# Minibinder against a PadR family transcriptional regulator: the sequence changes, one mutant at a time

The target is a PadR family transcriptional regulator from Bacteria.

Target sequence: MPKGDFLGEFELFVLLALVHLGEDAYGVTIRQEIERRTDRAVAIGAVYATLARLQDKGLVRHAISEPQPIQGGRARKCFTLTPAGDRALAHTTGMLARMMHGWRPRTQPR

Starting binder: MNKKLSQDEIEEVFAIAYKELEKLLKKKKKGEEDEEFKSKIKKLEKALDELYKIGDEEDKEFVKELKEMLKKVKS

Predicted complex (target, then binder):
Amino acid sequence: MPKGDFLGEFELFVLLALVHLGEDAYGVTIRQEIERRTDRAVAIGAVYATLARLQDKGLVRHAISEPQPIQGGRARKCFTLTPAGDRALAHTTGMLARMMHGWRPRTQPR
Amino acid sequence: MNKKLSQDEIEEVFAIAYKELEKLLKKKKKGEEDEEFKSKIKKLEKALDELYKIGDEEDKEFVKELKEMLKKVKS
Repeated sequence: MPKGDFLGEFELFVLLALVHLGEDAYGVTIRQEIERRTDRAVAIGAVYATLARLQDKGLVRHAISEPQPIQGGRARKCFTLTPAGDRALAHTTGMLARMMHGWRPRTQPR
Repeated sequence: MNKKLSQDEIEEVFAIAYKELEKLLKKKKKGEEDEEFKSKIKKLEKALDELYKIGDEEDKEFVKELKEMLKKVKS
């Protein structure tokens, strides 16, 4: 079962977006951060679905943001990494870094 | 509460709609378009229309994006 030990690619993007955003990470800003960094269109539903999965795995949690009494702007659900989320991110990025370092363009001999 | 959804509820609707659209797109690619497939499309259209009516300007934009996915499922 690959799902238990490994972050999916988009899950990795969402967790990294949380790192970049700090305390201002909610669905809209997470989407914007990923789009800005990857130049790829991102559906907000994908972000919300991924956040729900990450929360179910115990890798993120949410808190209500600073009160914004604006109903059109609604109080935000801000997400943060849990200690397990930090560890999962470090684990996956470490593995990726090793695979990328060991992977060189196939211009060298085998 | 008549037409107002909490942020939690709105996020849940978008997440569910996206997940269902992904499943339907996979079924379409496999040629597995059955009665459940058609029923879920109808439910999704209704849910997206309702979200469009009650959502703010950002929500409306997000609904349009999901409707584009829905077009691919229906095409």

Nothing here was measured: the structures are computed, and the effect of each sequence change is inferred from how a structure prediction model rates the resulting interface.

## A15V

I'd call A15V a predicted loser for binding the target, by a plain margin. Ala15 is in the binder's helix 1, where it packs on the target's Tyr48 and Ala49. The model doesn't settle on a placement for the valine mutant, so its new contacts can't be read. My inference is that the small alanine suits a tight spot and valine's extra bulk is hard to fit. The starting design remains the best so far.

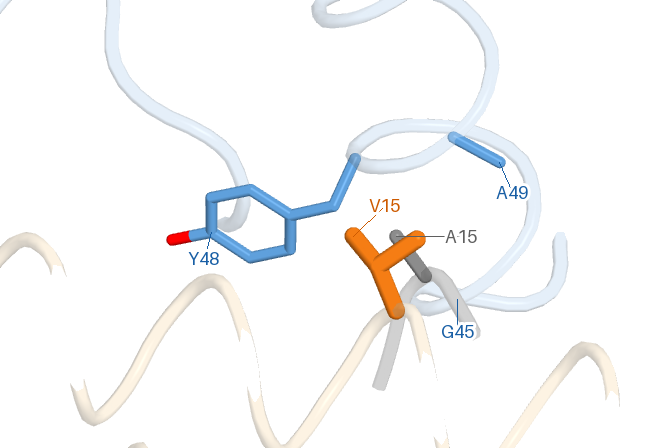
Close-up of A15V on the binder, old side chain gray, new one orange, with target residues Gly45, Tyr48 and Ala49 in blue. Throughout, dashed lines are the polar contacts of just the one model drawn; the text goes by what most predictions agree on, which may be fewer bonds.

## A15W, Y18H and F62S

As far as binding the target goes, A15W, Y18H and F62S together are predicted to be strongly detrimental. Before the changes, Ala15 touches the target's Tyr48 and Ala49, Tyr18 (also helix 1) packs on Ala43, Gly45 and Ala46, and Phe62 in helix 3 packs on Val28, Arg31 and Ile44. The mutant has no reliable modeled placement, so there are no new contacts to compare. Swapping a large apolar ring for a small polar serine at 62 probably costs packing, but the three changes can't be separated. The starting design stays in place.

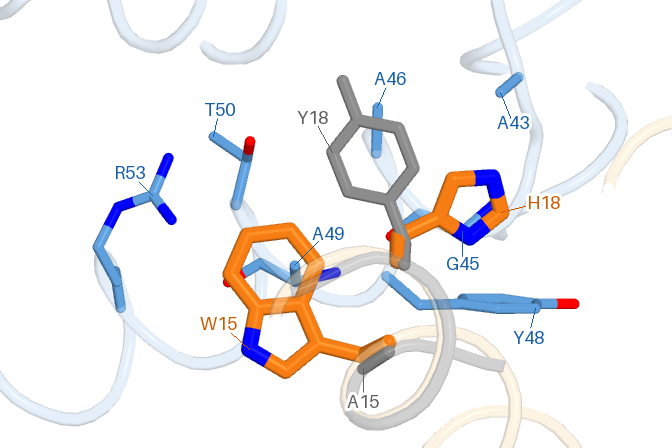
Close-up of A15W and Y18H laid onto the earlier design's pose, with target residues Ala43, Gly45, Ala46, Tyr48, Ala49, Thr50 and Arg53.

## K19E and F62V

Binding of this binder to the target, given K19E and F62V, is predicted to rise by a large margin. In helix 1, Lys19 only packs on the target's Ala49; Glu19 keeps that contact and adds a salt bridge with the target's Arg53. In helix 3, Phe62 packs on Val28, Arg31 and Ile44, while the smaller Val62 packs on Ile44 and Tyr48. Elsewhere, the binder's Asp8 gains an H-bond to His62, and Glu11 gives up its salt bridge with Lys77. An acid facing an arginine is a sensible match, though the pair of changes shares the credit. This mutant becomes the best design so far.

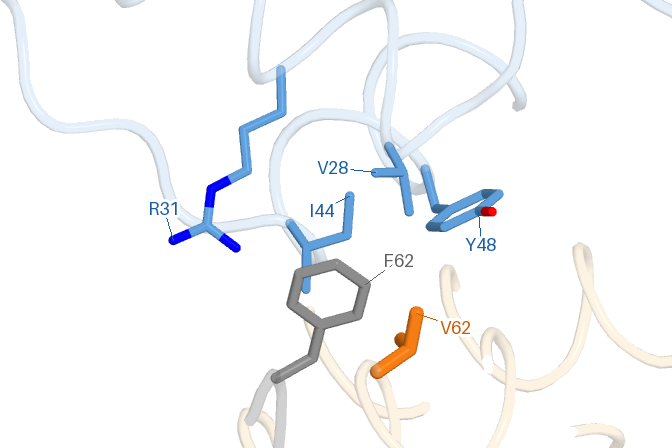
Close-up of F62V on the binder, with target residues Val28, Arg31, Ile44 and Tyr48.

## E11F

Should the binder carry E11F, its affinity for the target is predicted to fall a long way. In the best design so far, Glu11 in helix 1 packs on the target's Tyr48 and Phe79 and H-bonds to His62. Phe11 loses that H-bond but packs on Tyr48, Leu51, Ala52, Lys77 and Phe79. Nearby, the binder's Ala15 loses its contact with Ala49 and Asp59 its salt bridge with Arg76. On paper the phenylalanine has more to hold on to, so the contacts don't really explain so large a drop. The change is not carried forward.

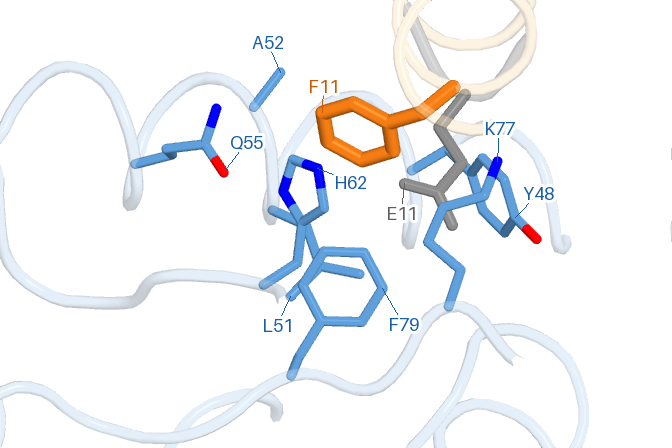
Close-up of E11F on the binder, with target residues Tyr48, Leu51, Ala52, Gln55, His62, Lys77 and Phe79.

## E11K and Y18M

What is modeled in this case is E11K with Y18M, and the pair appears to impair binding to the target badly. Glu11 starts out packed on the target's Tyr48 and Phe79 with an H-bond to His62, and Tyr18 packs on Gly45 and Ala46. No trustworthy placement comes out for the mutant. One plausible problem is charge, since a lysine at 11 puts a second positive group near the target's Lys77. Whether that or the loss of the tyrosine ring matters more can't be told from the pair. The best design so far is unchanged.

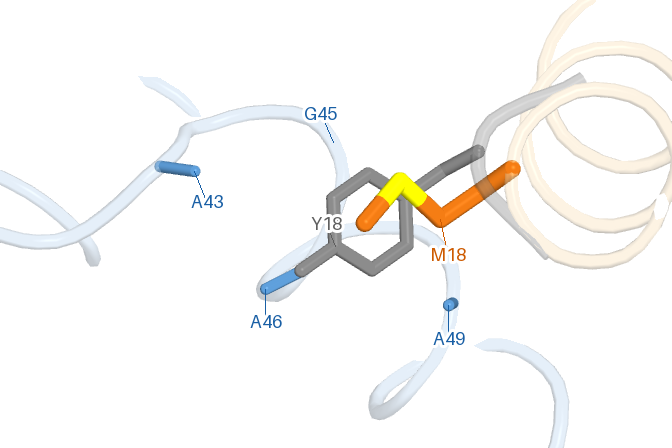
Close-up of Y18M on the binder, with target residues Ala43, Gly45, Ala46 and Ala49.

## E11F, K38F and K60R

It is E11F, K38F and K60R that are being evaluated, and the resulting binder is predicted to be a much looser binder of the target than the best design so far. Phe11 again swaps the H-bond to His62 for packing on Tyr48, Leu51, Ala52 and Phe79. Positions 38 (helix 2) and 60 (helix 3) have no steady contact with the target before or after. The whole binder shifts on the target, and Asp56 loses its salt bridge with Arg76. E11F alone also fell far, so it may account for much of this, but the other two can't be cleared. The mutant is dropped.

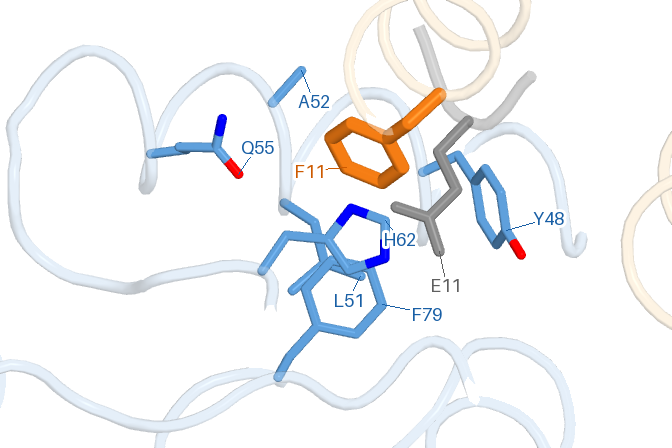
Close-up of E11F on the binder, with target residues Tyr48, Leu51, Ala52, Gln55, His62 and Phe79.

## A15P and D56Q

I'd call A15P with D56Q a clear predicted loser for binding the target, and the margin is large. Ala15 packs on the target's Ala49 from within helix 1. Asp56, in the loop before helix 3, packs on Gly73, forms salt bridges with Arg74 and Arg76, and H-bonds to the backbone of Arg74. The mutant's placement is too uncertain to list new contacts. Proline is a poor fit inside a helix, and glutamine has no charge to offer the arginines, so either change could plausibly hurt. Neither is kept.

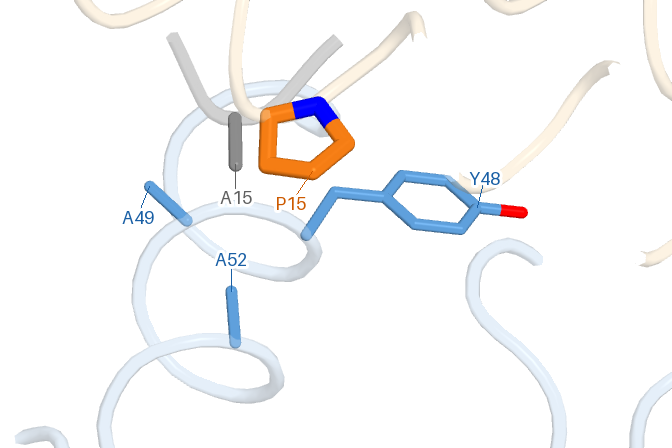
Close-up of A15P on the binder, with target residues Tyr48, Ala49 and Ala52.

## Q7P, E11F and F14L

As far as binding the target goes, Q7P, E11F and F14L together are predicted to be beneficial. All three sit in helix 1. Gln7 packs on the target's Arg76 and H-bonds to the backbone of Lys77; Pro7 just packs on Lys77. Phe11 replaces Glu11's H-bond to His62 with packing on Tyr48, Leu51, Ala52, Lys77 and Phe79. Residue 14 touches Tyr48 as either phenylalanine or leucine. The binder also shifts, and its Glu58 now packs on Gly27 and H-bonds to that residue's backbone. Since E11F alone fell, its new company seems to matter, perhaps because the smaller Leu14 leaves more room. This mutant is the new best design so far.

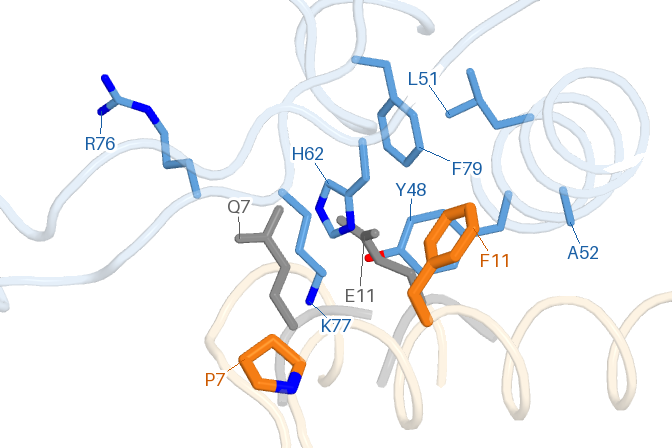
Close-up of E11F and Q7P on the binder, with target residues Tyr48, Leu51, Ala52, His62, Arg76, Lys77 and Phe79.

## F11Y

Binding of this binder to the target, given F11Y, is predicted to drop by a plain margin. Phe11 packs on the target's Tyr48, Leu51, Ala52, Lys77 and Phe79. Tyr11 keeps all of those except Leu51 and adds H-bonds to the backbone of Tyr48 and Ala52. Away from the change, Glu12 loses its H-bond to Gln55. The two new H-bonds don't rescue the mutant, which suggests that a polar hydroxyl is unwelcome in this mostly apolar spot. Phe11 stays.

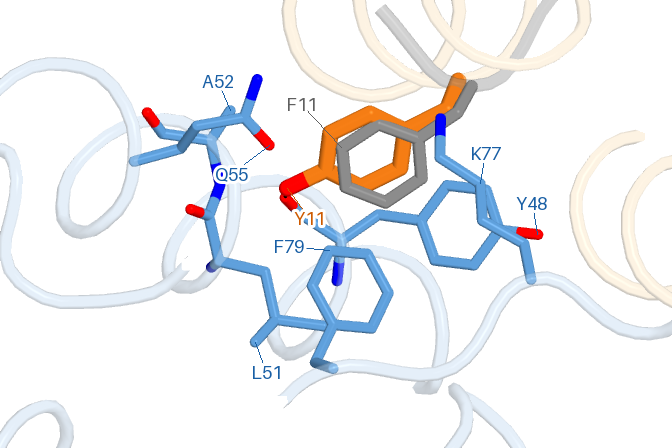
Close-up of F11Y on the binder, with target residues Tyr48, Leu51, Ala52, Gln55, Lys77 and Phe79.

## E57D and D59N

Should the binder carry E57D and D59N, its affinity for the target is expected to hold about steady. Both are in helix 3. Glu57 makes only marginal contact with the target's Arg74, and Asp57 makes none that lasts. Asp59 H-bonds to Tyr48 and forms a salt bridge with Lys77; Asn59, being uncharged, keeps only the H-bond. The binder's Asp8 picks up a salt bridge with Lys77, which may offset the loss. With nothing gained overall, the best design so far stays as it is.

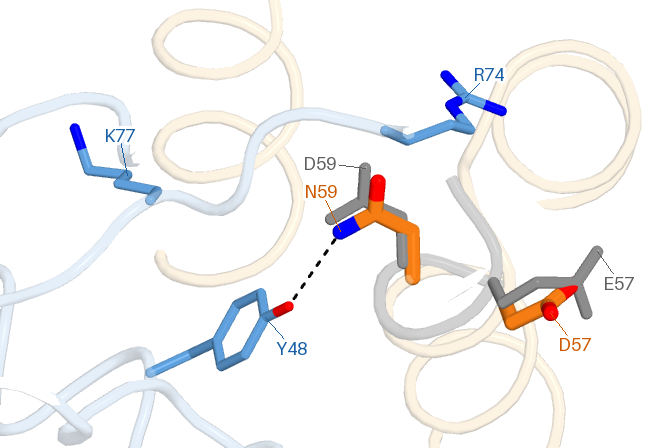
Close-up of D59N and E57D on the binder, with target residues Tyr48, Arg74 and Lys77.

## E58Q, E61Y and E65L

What is modeled in this case is E58Q, E61Y and E65L, and the trio appears to impair binding to the target severely. These helix 3 glutamates all have work to do. Glu58 H-bonds to Tyr48 and to the backbone of Gly27 and Val28, and packs on both of those plus Ile44 and Tyr48. Glu61 forms a salt bridge with Arg31. Glu65 packs on Ala43 and Ile44 and H-bonds to the backbone of Ile44 and Gly45. The mutant can't be placed with any confidence. Removing three negative charges at once is the likely trouble, but this mutant can't say which matters most. None is carried forward.

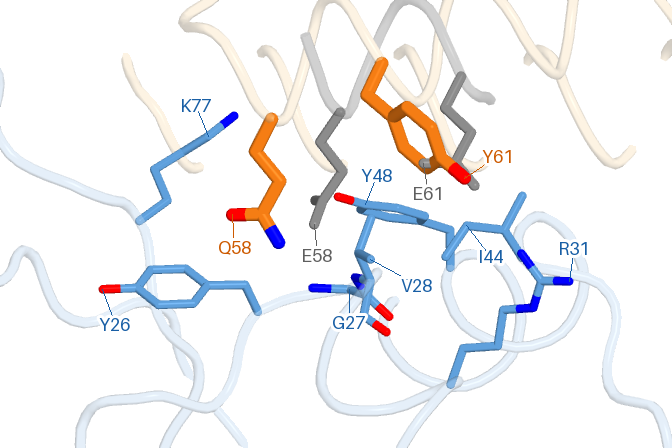
Close-up of E58Q and E61Y on the binder, with target residues Tyr26, Gly27, Val28, Arg31, Ile44, Tyr48 and Lys77.

## P7G, Y18V and E58Q

It is P7G, Y18V and E58Q that are being evaluated, and the resulting binder is predicted to be far looser on the target than the best design so far. Pro7 packs on the target's Lys77, Tyr18 packs on Gly45 and Ala46, and Glu58 has the contacts with Gly27, Val28, Ile44 and Tyr48 described above. Again the model gives no dependable placement. Glycine and valine both offer less surface than the residues they replace, so lost packing may contribute, but the three effects are tangled together. The best design so far holds.

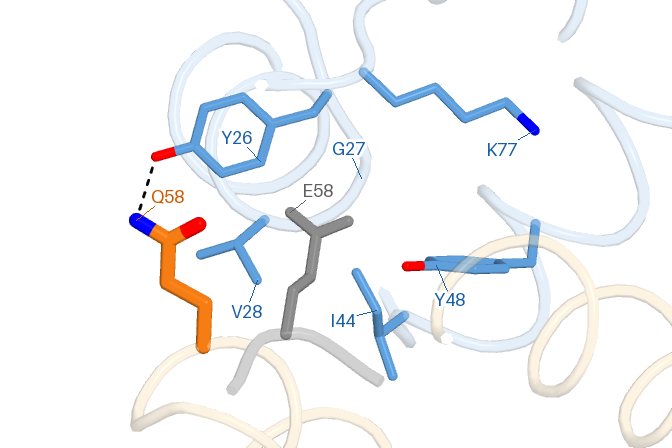
Close-up of E58Q on the binder, with target residues Tyr26, Gly27, Val28, Ile44, Tyr48 and Lys77.

## P7E, D56I and E57K

I'd call P7E, D56I and E57K, taken together, a heavy predicted loser for binding the target. Glu7 trades proline's packing on the target's Lys77 for a salt bridge with the same residue. Asp56 had its own salt bridge with Lys77, and Ile56 manages only a glancing contact with Arg74. Lys57 has no steady contact. Glu58 also loses its packing on Gly27 and Ile44. Putting an uncharged residue at 56 and a positive one at 57 looks ill-suited to a basic stretch of the target, though the blame can't be divided. The mutant is set aside.

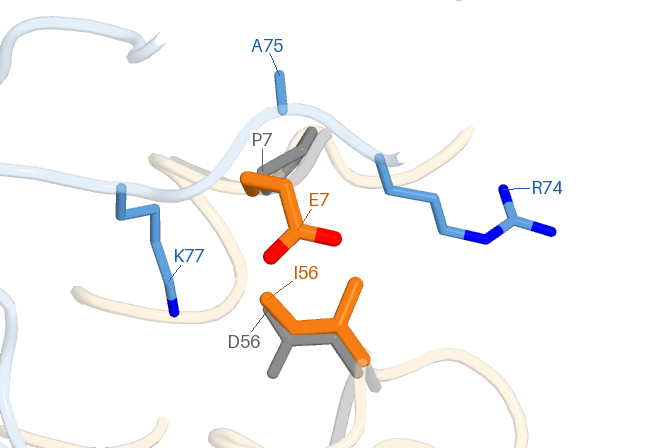
Close-up of D56I and P7E on the binder, with target residues Arg74, Ala75 and Lys77.

## E58Q

As far as binding the target goes, E58Q on its own is predicted to be strongly detrimental. Glu58 H-bonds to the target's Tyr48 and to the backbone of Gly27 and Val28, and packs on Gly27, Val28, Ile44 and Tyr48. Gln58 keeps only some packing on Val28. The two side chains are almost the same size, so the missing negative charge is the likeliest reason. This also isolates a change shared by two earlier mutants that fell just as hard. Glu58 stays.

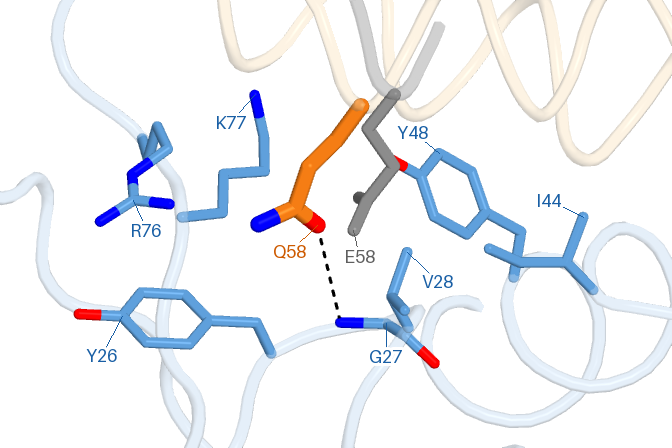
Close-up of E58Q on the binder, with target residues Tyr26, Gly27, Val28, Ile44, Tyr48, Arg76 and Lys77.

## E65Y

Binding of this binder to the target, given E65Y, is predicted to drop sharply. Glu65, in helix 3, packs on the target's Ala43 and Ile44 and H-bonds to the backbone of Ile44 and Gly45. Tyr65 packs on Ala43 and Gly45 but makes neither H-bond. Two other contacts go too: Ala15 with Tyr48, and Glu58 with Ile44. The tyrosine's bulk and lack of an acid group probably both count against it. The best design so far keeps its glutamate.

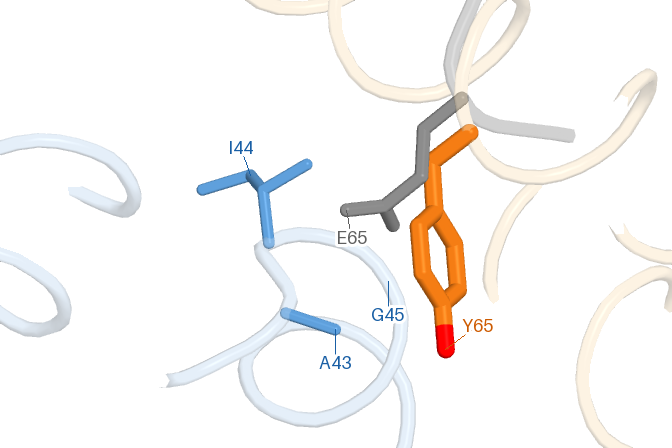
Close-up of E65Y on the binder, with target residues Ala43, Ile44 and Gly45.

## L14W and V62M

Should the binder carry L14W and V62M, its affinity for the target is predicted to fall far. Trp14 packs on the target's Tyr48, just as Leu14 does, and Met62 keeps valine's contacts with Ile44 and Tyr48 while adding Gly45. The losses are elsewhere: Glu12's H-bond to Gln55, and Glu58's packing on Gly27 and H-bond to the backbone of Val28. Both new side chains are larger, so crowding is a fair guess, with no way to split it between them. Neither is kept.

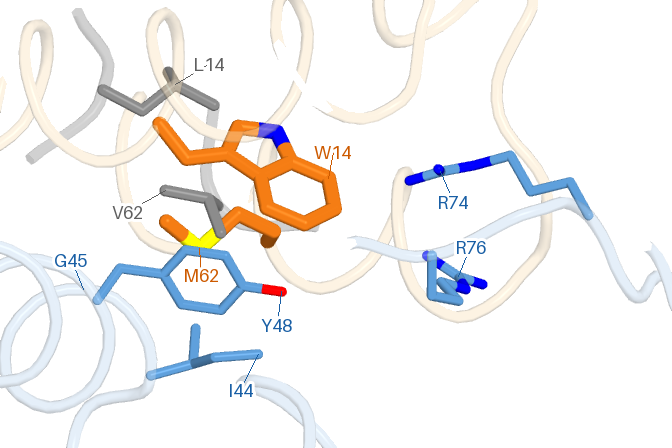
Close-up of V62M and L14W on the binder, with target residues Ile44, Gly45, Tyr48, Arg74 and Arg76.

## E19K

What is modeled in this case is E19K, and it appears to impair binding to the target by a plain margin. Glu19 forms a salt bridge with the target's Arg53. Lys19 can't, and it is left with a faint contact with Ala49. Like charges facing each other at this spot would explain the drop. The best design so far keeps Glu19.

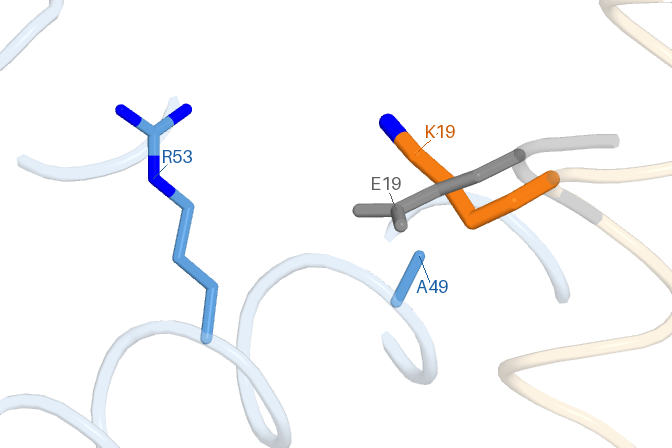
Close-up of E19K on the binder, with target residues Ala49 and Arg53.

## D8F

It is D8F that is being evaluated, and the resulting binder is predicted to be a tighter binder of the target than the best design so far. Asp8, early in helix 1, packs on and H-bonds to the target's His62. Phe8 gives up the H-bond and packs on His62, Ala63, Ile64, Lys77 and Phe79. Pro7 next door also reaches Ile64, while Glu58 loses its contact with Ile44. A large apolar ring plausibly suits this partly apolar surface better than a charged acid. This mutant becomes the best design so far.

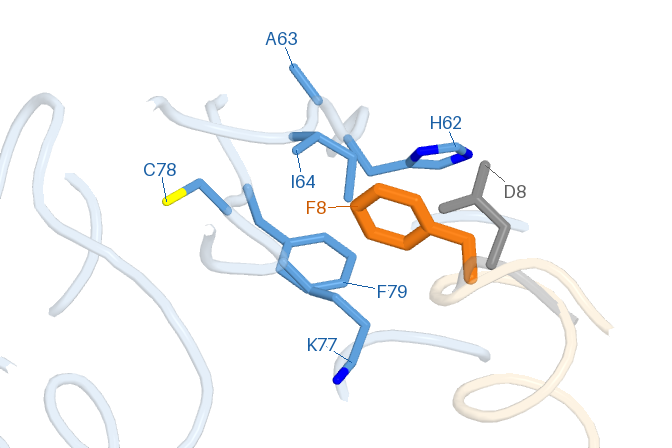
Close-up of D8F on the binder, with target residues His62, Ala63, Ile64, Lys77, Cys78 and Phe79.

## K3E

I'd call K3E about neutral for binding the target, as far as the prediction goes. Residue 3 is in the loop ahead of helix 1 and has no steady contact with the target as lysine or as glutamate. The one listed difference is at a distance, where the binder's Glu61 now packs on Ile44. A residue that doesn't touch the target has little direct say in binding, which fits. The change isn't adopted.

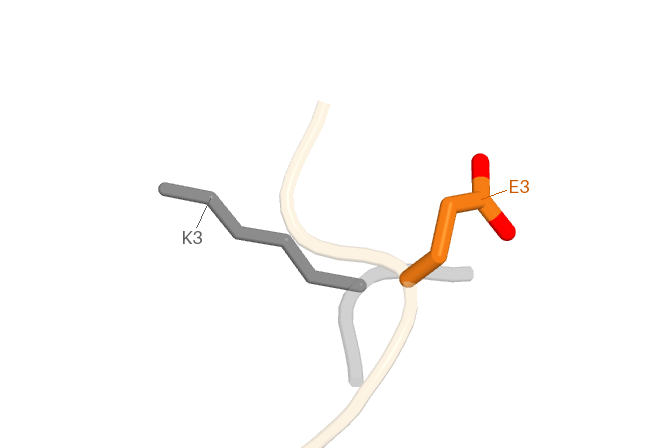
Close-up of K3E on the binder, with no target residue close enough to be drawn.

## The best design overall

The D8F mutant finishes as the best design, predicted to bind far better than the starting one. It carries Q7P, D8F, E11F, F14L, K19E and F62V.

Final binder: MNKKLSPFEIFEVLAIAYEELEKLLKKKKKGEEDEEFKSKIKKLEKALDELYKIGDEEDKEVVKELKEMLKKVKS

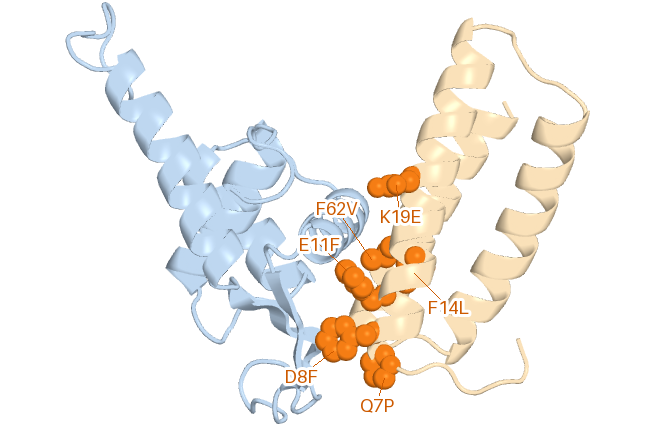
The whole final complex, target pale blue and binder pale orange, with the side chains that differ from the start as orange spheres.

## What this target wants from a binder

The predictions favor an apolar face on helix 1 flanked by well-placed acids. Position 8 does best with phenylalanine against His62, Ala63, Ile64, Lys77 and Phe79. Position 11 favors phenylalanine over tyrosine, but it paid off only alongside Q7P and F14L. Position 15 wants to stay alanine: valine alone fell, and so did the groups with tryptophan or proline. Keeping Tyr18 looks prudent, though its replacements were only tried in company.

The acids matter as much. Glu19 pairs with Arg53, and reverting it to lysine costs binding. Glu58 and Glu65 reach the backbone of the Gly27–Val28 and Ile44–Gly45 stretches, and each single replacement was predicted to be very costly. Asp56 faces the basic Arg74–Lys77 stretch and is best left acidic, with the caution that its changes always came in groups. At 62, a modest apolar valine is the safest choice, on similarly shared evidence.

Positions 3, 57 and 59 look more forgiving of mild changes. What to avoid is bulk at 15, loss of the acid at 58 or 65, positive charge at 19, and judging a mutant by its number of contacts alone, since E11F gained packing and still fell.